A glycine, with no side chain to cover it, leaves an open patch on a helix of the target, a thioesterase from Pseudomonadota. Beside it runs a strand that pairs with the second strand of a 63-residue minibinder.

The target: MSLYPFKKYSATVPTQWVDFNGHMNTKYYGLVIYDAHIDFTEHLDLGERYRYANNCSKALVESHCIFERELCEGDEIEVVSWLLYVDEKRIHTFHEIYCTNKGYRAAAGEHLDLHIDLATRRVSPFPSEVLERLKVIEQQFCQLPKPVKVGSTIKIPSIT

The starting binder: MKSYLVFLVYRLNGIQHMRQRFVLAENEEELEEYMEEWLEEFNFEFSDFGDDDGYIEIFAVEI

Computed backbone of the complex, before any changes:
């Protein structure tokens, strides 16, 4: 049928992620989301294998995340990832941190990535067959209920 | 050349936001220059948004 929102990253919040207030530090929310973003990149087949085969890479340009609720040591977390949009050179994804043991979303964010030719180090279009594949995945996500988004739209850098 | 994840954290209408950028820099001095420029750019473009309680923070993690 359709693909679910992507799920792979999970963790138990360790002591070293928690500050003196007993809450997970802002830095680790960012690192957790980034790690989950890498997991989703691999799922989209745009990771290490893609890089070697095509001498191209997907590179994070910017993200925008909203913190909704605190996480504490010992909380069980899972990241849910979405493909929101893809075109000739851009990929927009969305990631949500859920606290599964307490039943709430702790944070969410949008990510913008660009396709890069590694030989020139410039933004480049996806090969047509890759873009077609990504469009199929995008359509599968379009058939799902949209995730609840909070906050402002990512400001996309001008690219020439 | 080193890879960094740069975070810009601010509060708007009681909600905490975070922006992230992937940055390549040869050393910490180049990284700090980038962070200062981004903070200035952000404050210029979003001065009205940074007025909730004035909270804004920028930091980097080598990855």
């Amino acid at each position: 049928m359709s693909l679910y929102p992507f799920k792979k990253y999970s963790a138990t919040v360790p002591t070293q992620w928690v500050d003196f207030n007993g809450h997970m530090n802002t830095k680790y929310y960012g690192l957790v989301i980034y790690d989950a973003h890498i997991d989703f990149t691999e799922h989209l087949d745009l990771g290490e294998r893609y890089r070697y085969a095509n001498n191209c890479s997907k590179a994070l340009v910017e993200s925008h995340c909203i913190f909704e609720r605190e996480l504490c040591e010992g909380d069980e977390i899972e990241v849910v990832s979405w493909l929101l949009y893809v075109d000739e050179k851009r990929i927009h994804t969305f990631h949500e941190i859920y606290c599964t043991n307490k039943g709430y979303r702790a944070a969410a964010g949008e990510h913008l990535d660009l396709h890069i030719d590694l030989a020139t180090r410039r933004v480049s279009p996806f090969p047509s067959e890759v873009l077609e594949r990504l469009k199929v995945i995008e359509q599968q996500f379009c058939q799902l209920p949209k995730p609840v988004k909070v906050g402002s739209t990512i400001k996309i850098p001008s690219i020439t | 050349m080193k890879s960094y994840l740069v975070f810009l954290v601010y509060r708007l209408n009681g909600i905490q936001h975070m922006r992230q950028r992937f940055v390549l820099a040869e050393n910490e001095e180049e990284l700090e220059e980038y962070m200062e420029e981004w903070l200035e750019e952000f404050n210029f473009e979003f001065s009205d948004f940074g007025d909730d309680d004035g909270y804004i923070e920028i930091f980097a993690v080598e990855i």

That glycine is the target's Gly30, and the strand spans its Leu60 to Phe67. Every swap is made in the binder, starting from the best design so far, the incumbent. All structures and effects on binding are computed estimates, untested by experiment.

## Positions 20 and 63

What happens with methionine in place of Gln20 and valine in place of Ile63? Predicted binding is improved, and this design becomes the incumbent. Met20 gives up glutamine's side-chain hydrogen bonding to the target's Ser63, keeps the backbone pairing, and rests against target Gly30, Leu60 and Ser63. Val63 meets target Tyr34 as isoleucine did. The new nonpolar packing plausibly helps, though neither swap is tested alone.

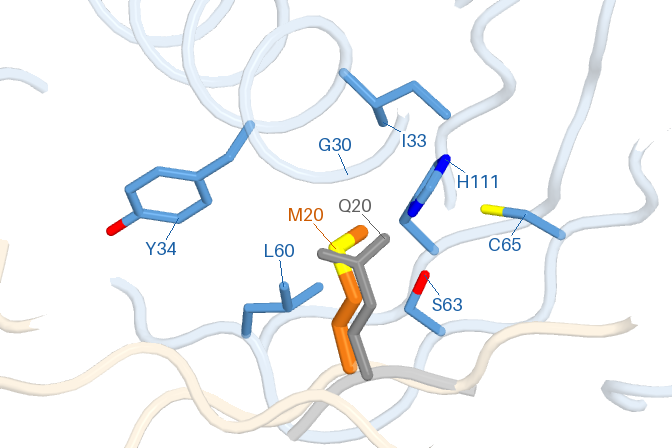
Methionine (orange) in place of Gln20 (gray), with target residues in blue, including Gly30, Leu60 and Ser63. Each close-up shows one of several predicted models, with close polar atoms joined by dashes; the discussion ignores those that don't recur across predictions.

## Positions 18 and 59

How about isoleucine in place of Met18, with serine in place of Phe59? The pair reduces predicted binding. The branched isoleucine touches the target's Thr26 and Phe67 but misses its Gly30 and no longer packs against its Cys65. Serine abandons phenylalanine's contact with target Lys27. Either loss could matter.

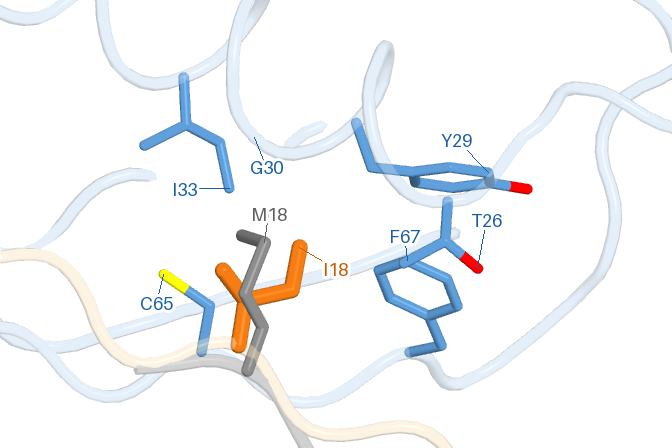
Isoleucine in place of Met18, near target Thr26, Gly30, Cys65 and Phe67.

## Positions 20 and 59

What follows from glutamine in place of Met20 and glutamate in place of Phe59? Predicted binding is reduced. Glutamine recovers its hydrogen bonds to target Ser63 but lets go of target Leu60. Glutamate, despite its opposite charge, only grazes target Lys27. Polar groups seem a poor trade for the lost packing.

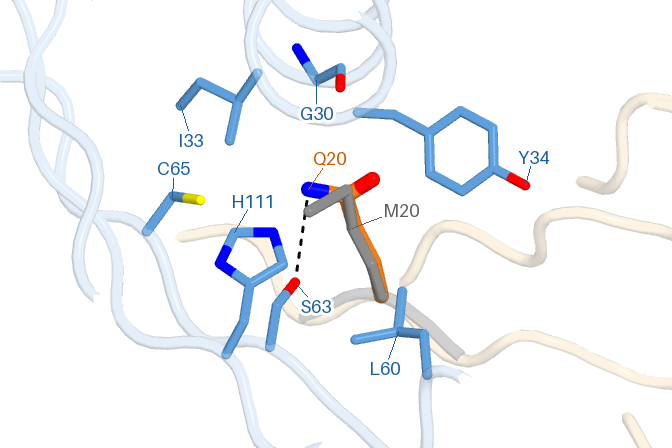
Glutamine in place of Met20, among target Gly30, Leu60 and Ser63.

## Positions 5 and 16

What would you expect from tryptophan in place of Leu5 and serine in place of Gln16? This design has reduced predicted binding. Position 5 leaves the target's Tyr34 for its Leu60 and Val61, while the short serine loses the hydrogen bond to target Thr26 and retains only backbone pairing with target Phe67. The binder shifts, and its Phe7 and Val9 lose helix contacts, perhaps to accommodate the bulky tryptophan.

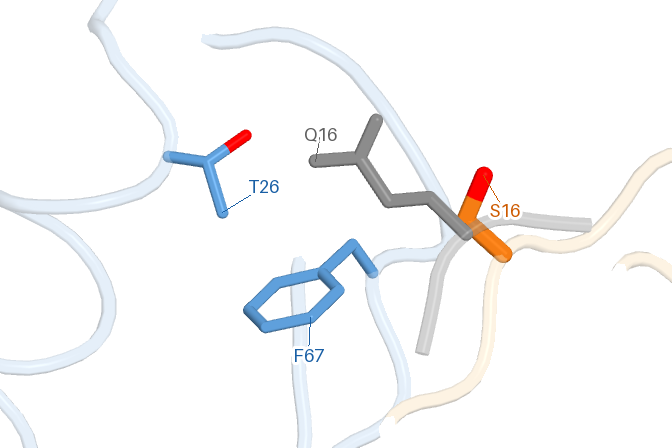
Serine in place of Gln16, beside target Thr26 and Phe67.

## Positions 16 and 59

And lysine in place of Gln16, with isoleucine in place of Phe59? Predicted binding is improved, so both carry forward. Like glutamine, lysine is long enough to lie along target Phe67 and hydrogen bond to target Thr26. Ile59 only brushes target Lys27, which the binder's Phe7 now covers, and the binder's Phe22 loses its backbone pairing with target Leu60. These contacts do not clearly explain the gain.

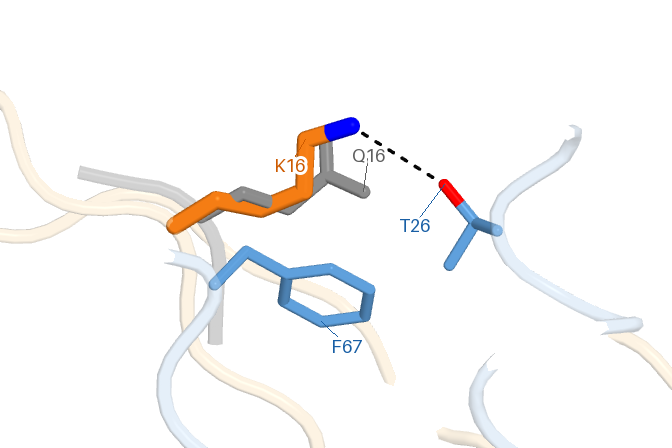
Lysine in place of Gln16, beside target Thr26 and Phe67.

## Positions 22 and 47

Where do glutamate in place of Phe22 and glycine in place of Ser47 take us? To reduced predicted binding. Phenylalanine only skimmed the target's Tyr34, whereas glutamate hydrogen bonds to it and to the backbone of target Leu60. But it also brings a negative charge near target Asp113, and repulsion may outweigh those bonds. Position 47 makes no lasting target contact, though glycine could loosen the binder's helix.

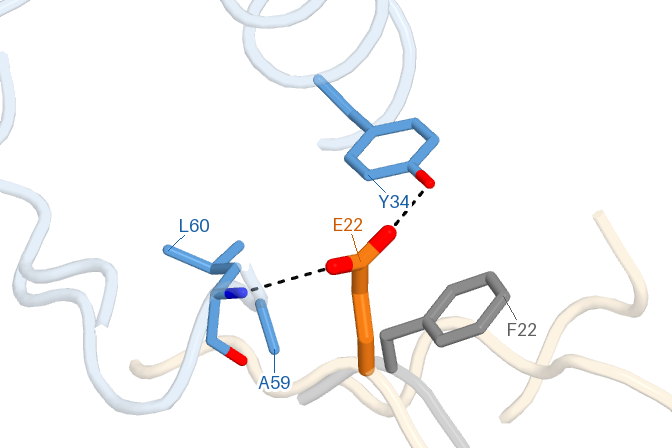
Glutamate in place of Phe22, near target Tyr34 and Leu60.

## Positions 7 and 18

What do leucine in place of Phe7 and aspartate in place of Met18 do? They greatly reduce predicted binding. Phenylalanine covered the target's Lys27, Gly30 and Leu31, and leucine hardly reaches the first of these. Aspartate hydrogen bonds to the backbone of target Cys65 but forfeits all of methionine's packing. Taking a charge out of water into this largely nonpolar spot is probably costly.

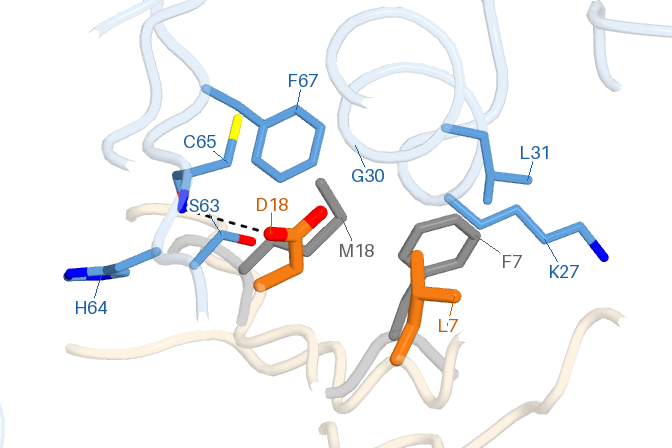
Aspartate in place of Met18 and leucine in place of Phe7, around target Lys27, Gly30 and Cys65.

## Positions 5 and 7

How does the design fare with isoleucine in place of Leu5 and tyrosine in place of Phe7? Its predicted binding is reduced. Ile5 still meets target Tyr34, and Tyr7 keeps the ring's helix contacts while adding a hydrogen bond to the backbone of target Leu31. The contacts leave this decline unexplained.

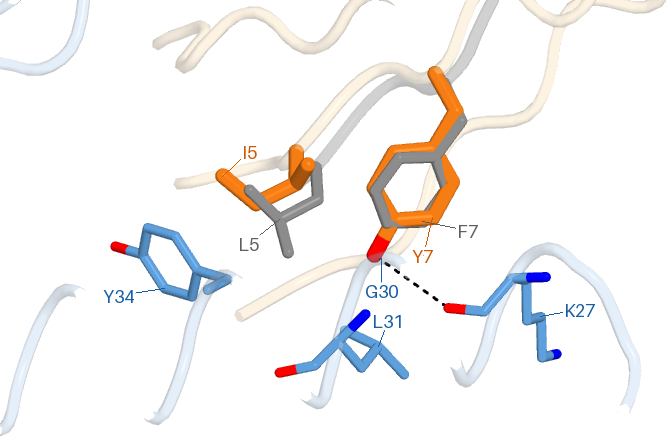
Tyrosine in place of Phe7 and isoleucine in place of Leu5, along target Lys27, Gly30, Leu31 and Tyr34.

## Positions 5, 16 and 18

What of phenylalanine in place of Leu5, methionine in place of Lys16 and leucine in place of Met18? Predicted binding is sharply reduced. Phe5 adds contact with target Leu31, but Met16 cannot keep lysine's hydrogen bond to target Thr26, and Leu18 falls short of target Gly30. Position 18 may need methionine's reach as well as its greasiness, though the swaps cannot be separated.

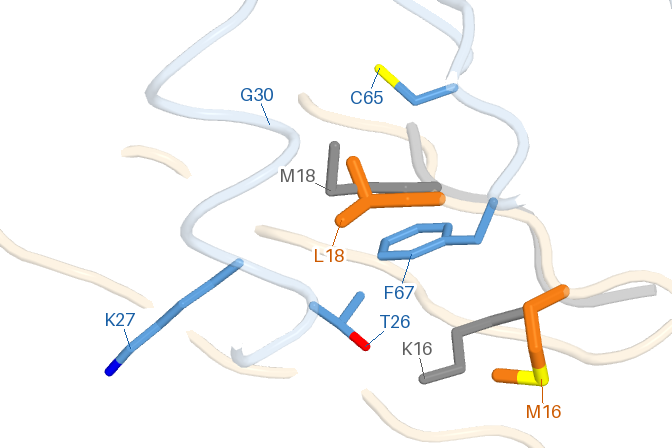
Leucine in place of Met18 and methionine in place of Lys16, near target Thr26, Gly30 and Phe67.

## Positions 16 and 17

Which way does it go with methionine in place of Lys16 and phenylalanine in place of His17? Predicted binding is reduced. The hydrogen bond to target Thr26 goes again. Phenylalanine stays against target Ile66 but, lacking histidine's ring nitrogens, cannot hydrogen bond to target His64, which also loses its bond to the binder's Tyr10. That polar cluster may be worth keeping.

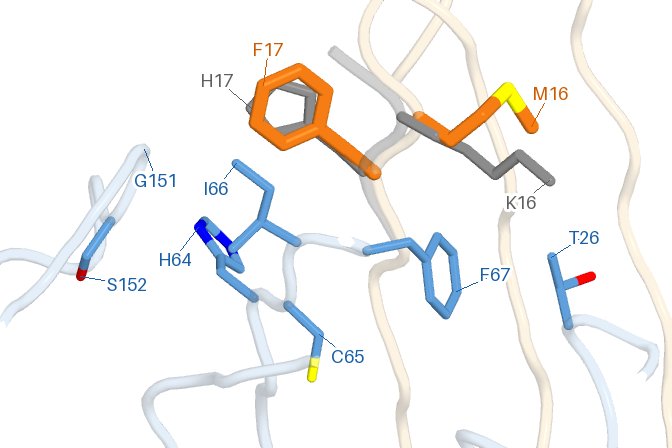
Phenylalanine in place of His17 and methionine in place of Lys16, near target Thr26, His64, Ile66 and Phe67.

## Positions 7 and 44

What comes of methionine in place of Phe7 and lysine in place of Phe44? Improved predicted binding, and a new incumbent. Met7 keeps the target's Lys27 and Gly30 covered, while its Leu31 passes to the binder's Leu5. The binder's Met20 gains packing against target Gly30 and Ile33, so a flexible chain at 7 may let its neighbours settle. Position 44 has no stable target contact, but could contribute indirectly.

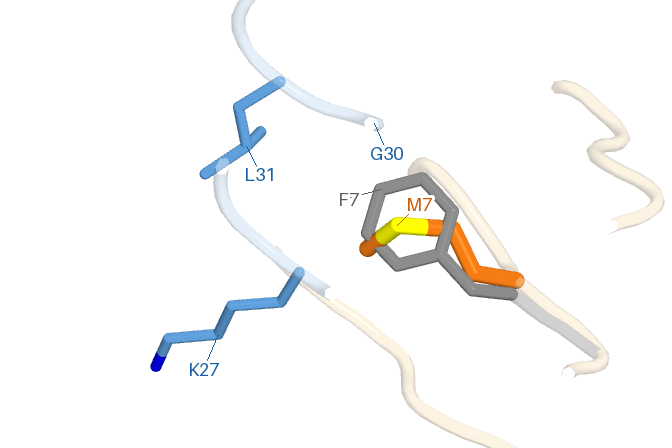
Methionine in place of Phe7, by target Lys27, Gly30 and Leu31.

## Positions 7 and 19

Now what about leucine in place of Met7 and asparagine in place of Arg19? Predicted binding is essentially unchanged, and the incumbent stays. Leucine preserves the contacts with target Lys27 and Gly30, and either residue at 19 only skims the target. This hints that Asp18 was the larger problem when it accompanied Leu7, although the surrounding binder differed.

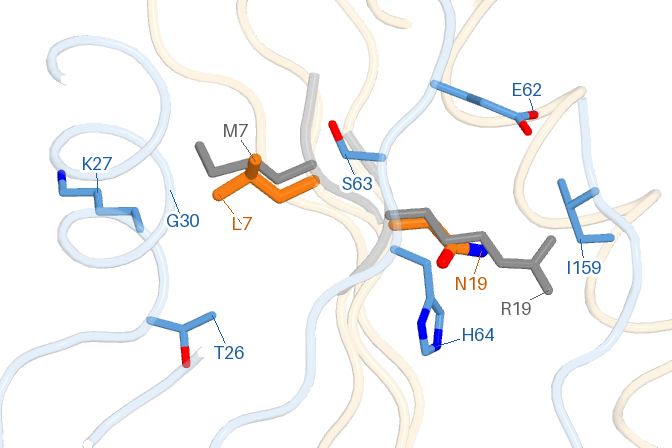
Leucine in place of Met7 and asparagine in place of Arg19, near target Lys27, Gly30, Ser63 and His64.

## Positions 16 and 21

How do isoleucine in place of Lys16 and histidine in place of Arg21 compare? They leave predicted binding about the same and are not kept. Isoleucine loses the hydrogen bond to target Thr26 but still pairs and packs with target Phe67, suggesting that the bond is dispensable. Position 21 remains at the fringe, by target Val61.

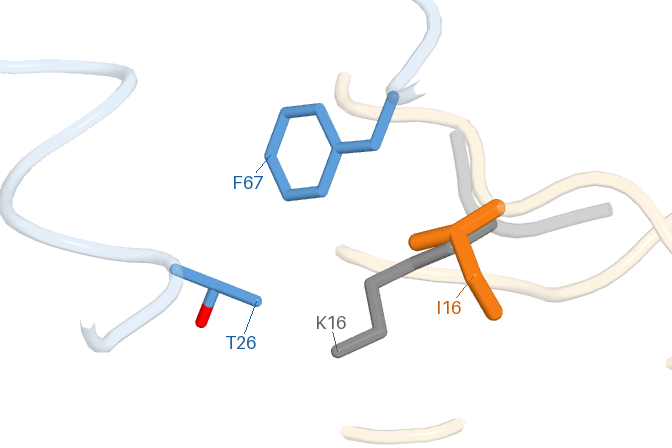
Isoleucine in place of Lys16, beside target Thr26 and Phe67.

## Positions 16 and 63

What is your guess for tyrosine in place of Lys16 and methionine in place of Val63? Predicted binding is roughly level, so the incumbent stands. Tyrosine also forgoes target Thr26 while lying against target Phe67, and methionine takes over valine's contact with target Tyr34. Both positions appear to accept several shapes.

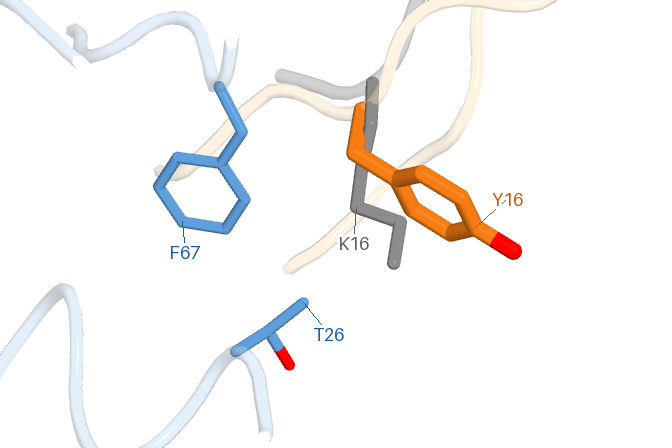
Tyrosine in place of Lys16, beside target Thr26 and Phe67.

## Positions 18, 19 and 63

What happens with histidine in place of Met18, serine in place of Arg19 and leucine in place of Val63? Predicted binding is greatly reduced. The binder's placement is too uncertain for new contacts to be read. Since 19 and 63 have tolerated other swaps, suspicion falls on losing Met18's fit against target Gly30, Cys65 and Phe67.

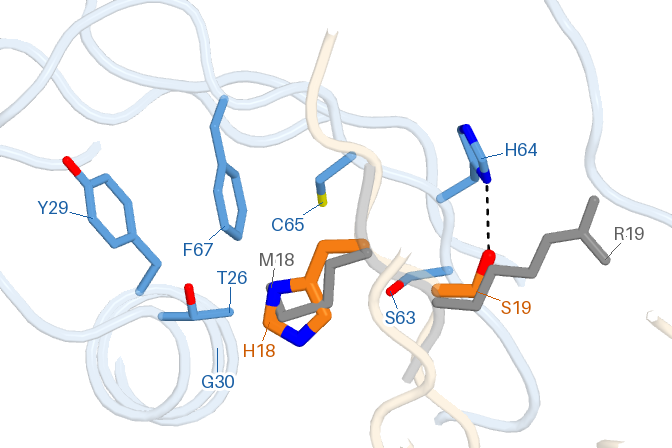
Histidine in place of Met18 and serine in place of Arg19, with target Gly30, His64, Cys65 and Phe67.

## Positions 15, 27 and 61

And methionine in place of Ile15, serine in place of Asn27 and alanine in place of Val61? Together they improve predicted binding and are kept. Where isoleucine made only glancing contact, the longer Met15 lies against target Ile66 and Glu68. Ala61 still meets target Leu31, and the binder's loop position 27 has no lasting contact. The extended packing is a plausible cause, though it is not isolated.

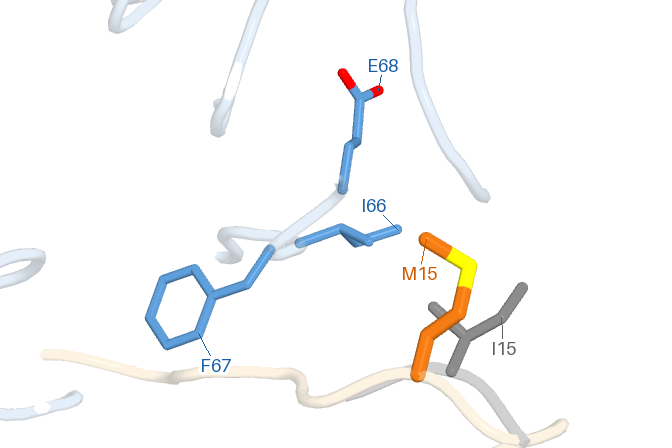
Methionine in place of Ile15, by target Ile66, Phe67 and Glu68.

## What the target wants

That design is the best overall, with predicted binding greatly improved over the start. It carries Met7, Met15, Lys16, Met20, Ser27, Lys44, Ile59, Ala61 and Val63.

Its sequence: MKSYLVMLVYRLNGMKHMRMRFVLAESEEELEEYMEEWLEEFNKEFSDFGDDDGYIEIIAAEV

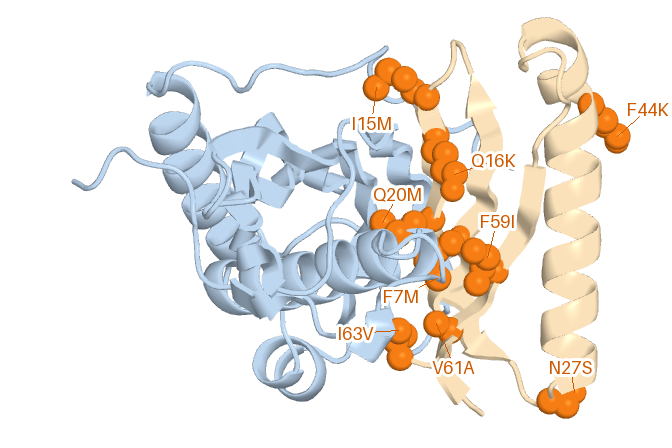
The final complex, with the target pale blue, the binder pale orange and side chains that differ from the start as orange spheres.

The predictions favor a binder strand whose positions 16, 18 and 22 pair with the backbone of target Phe67, Cys65 and Leu60, with flexible nonpolar side chains at 7, 18 and 20 gathered over target Gly30. Methionine suits all three, and leucine appears acceptable at 7. Every design that replaces Met18 has reduced predicted binding, although each includes other swaps.

Around this core, they favor Met15 reaching target Ile66 and Glu68, a side chain at 16 large enough to lie on target Phe67, and Tyr10 and His17 hydrogen bonding to target His64. Nonpolar binder residues at 5, 22, 59, 61 and 63 cover the target's Lys27, Leu31 and Tyr34. As far as combined swaps can show, the predictions disfavor branched or polar residues at 18, glutamine at 20, large aromatic rings at 5, and a negative charge at 22 near the target's Asp113.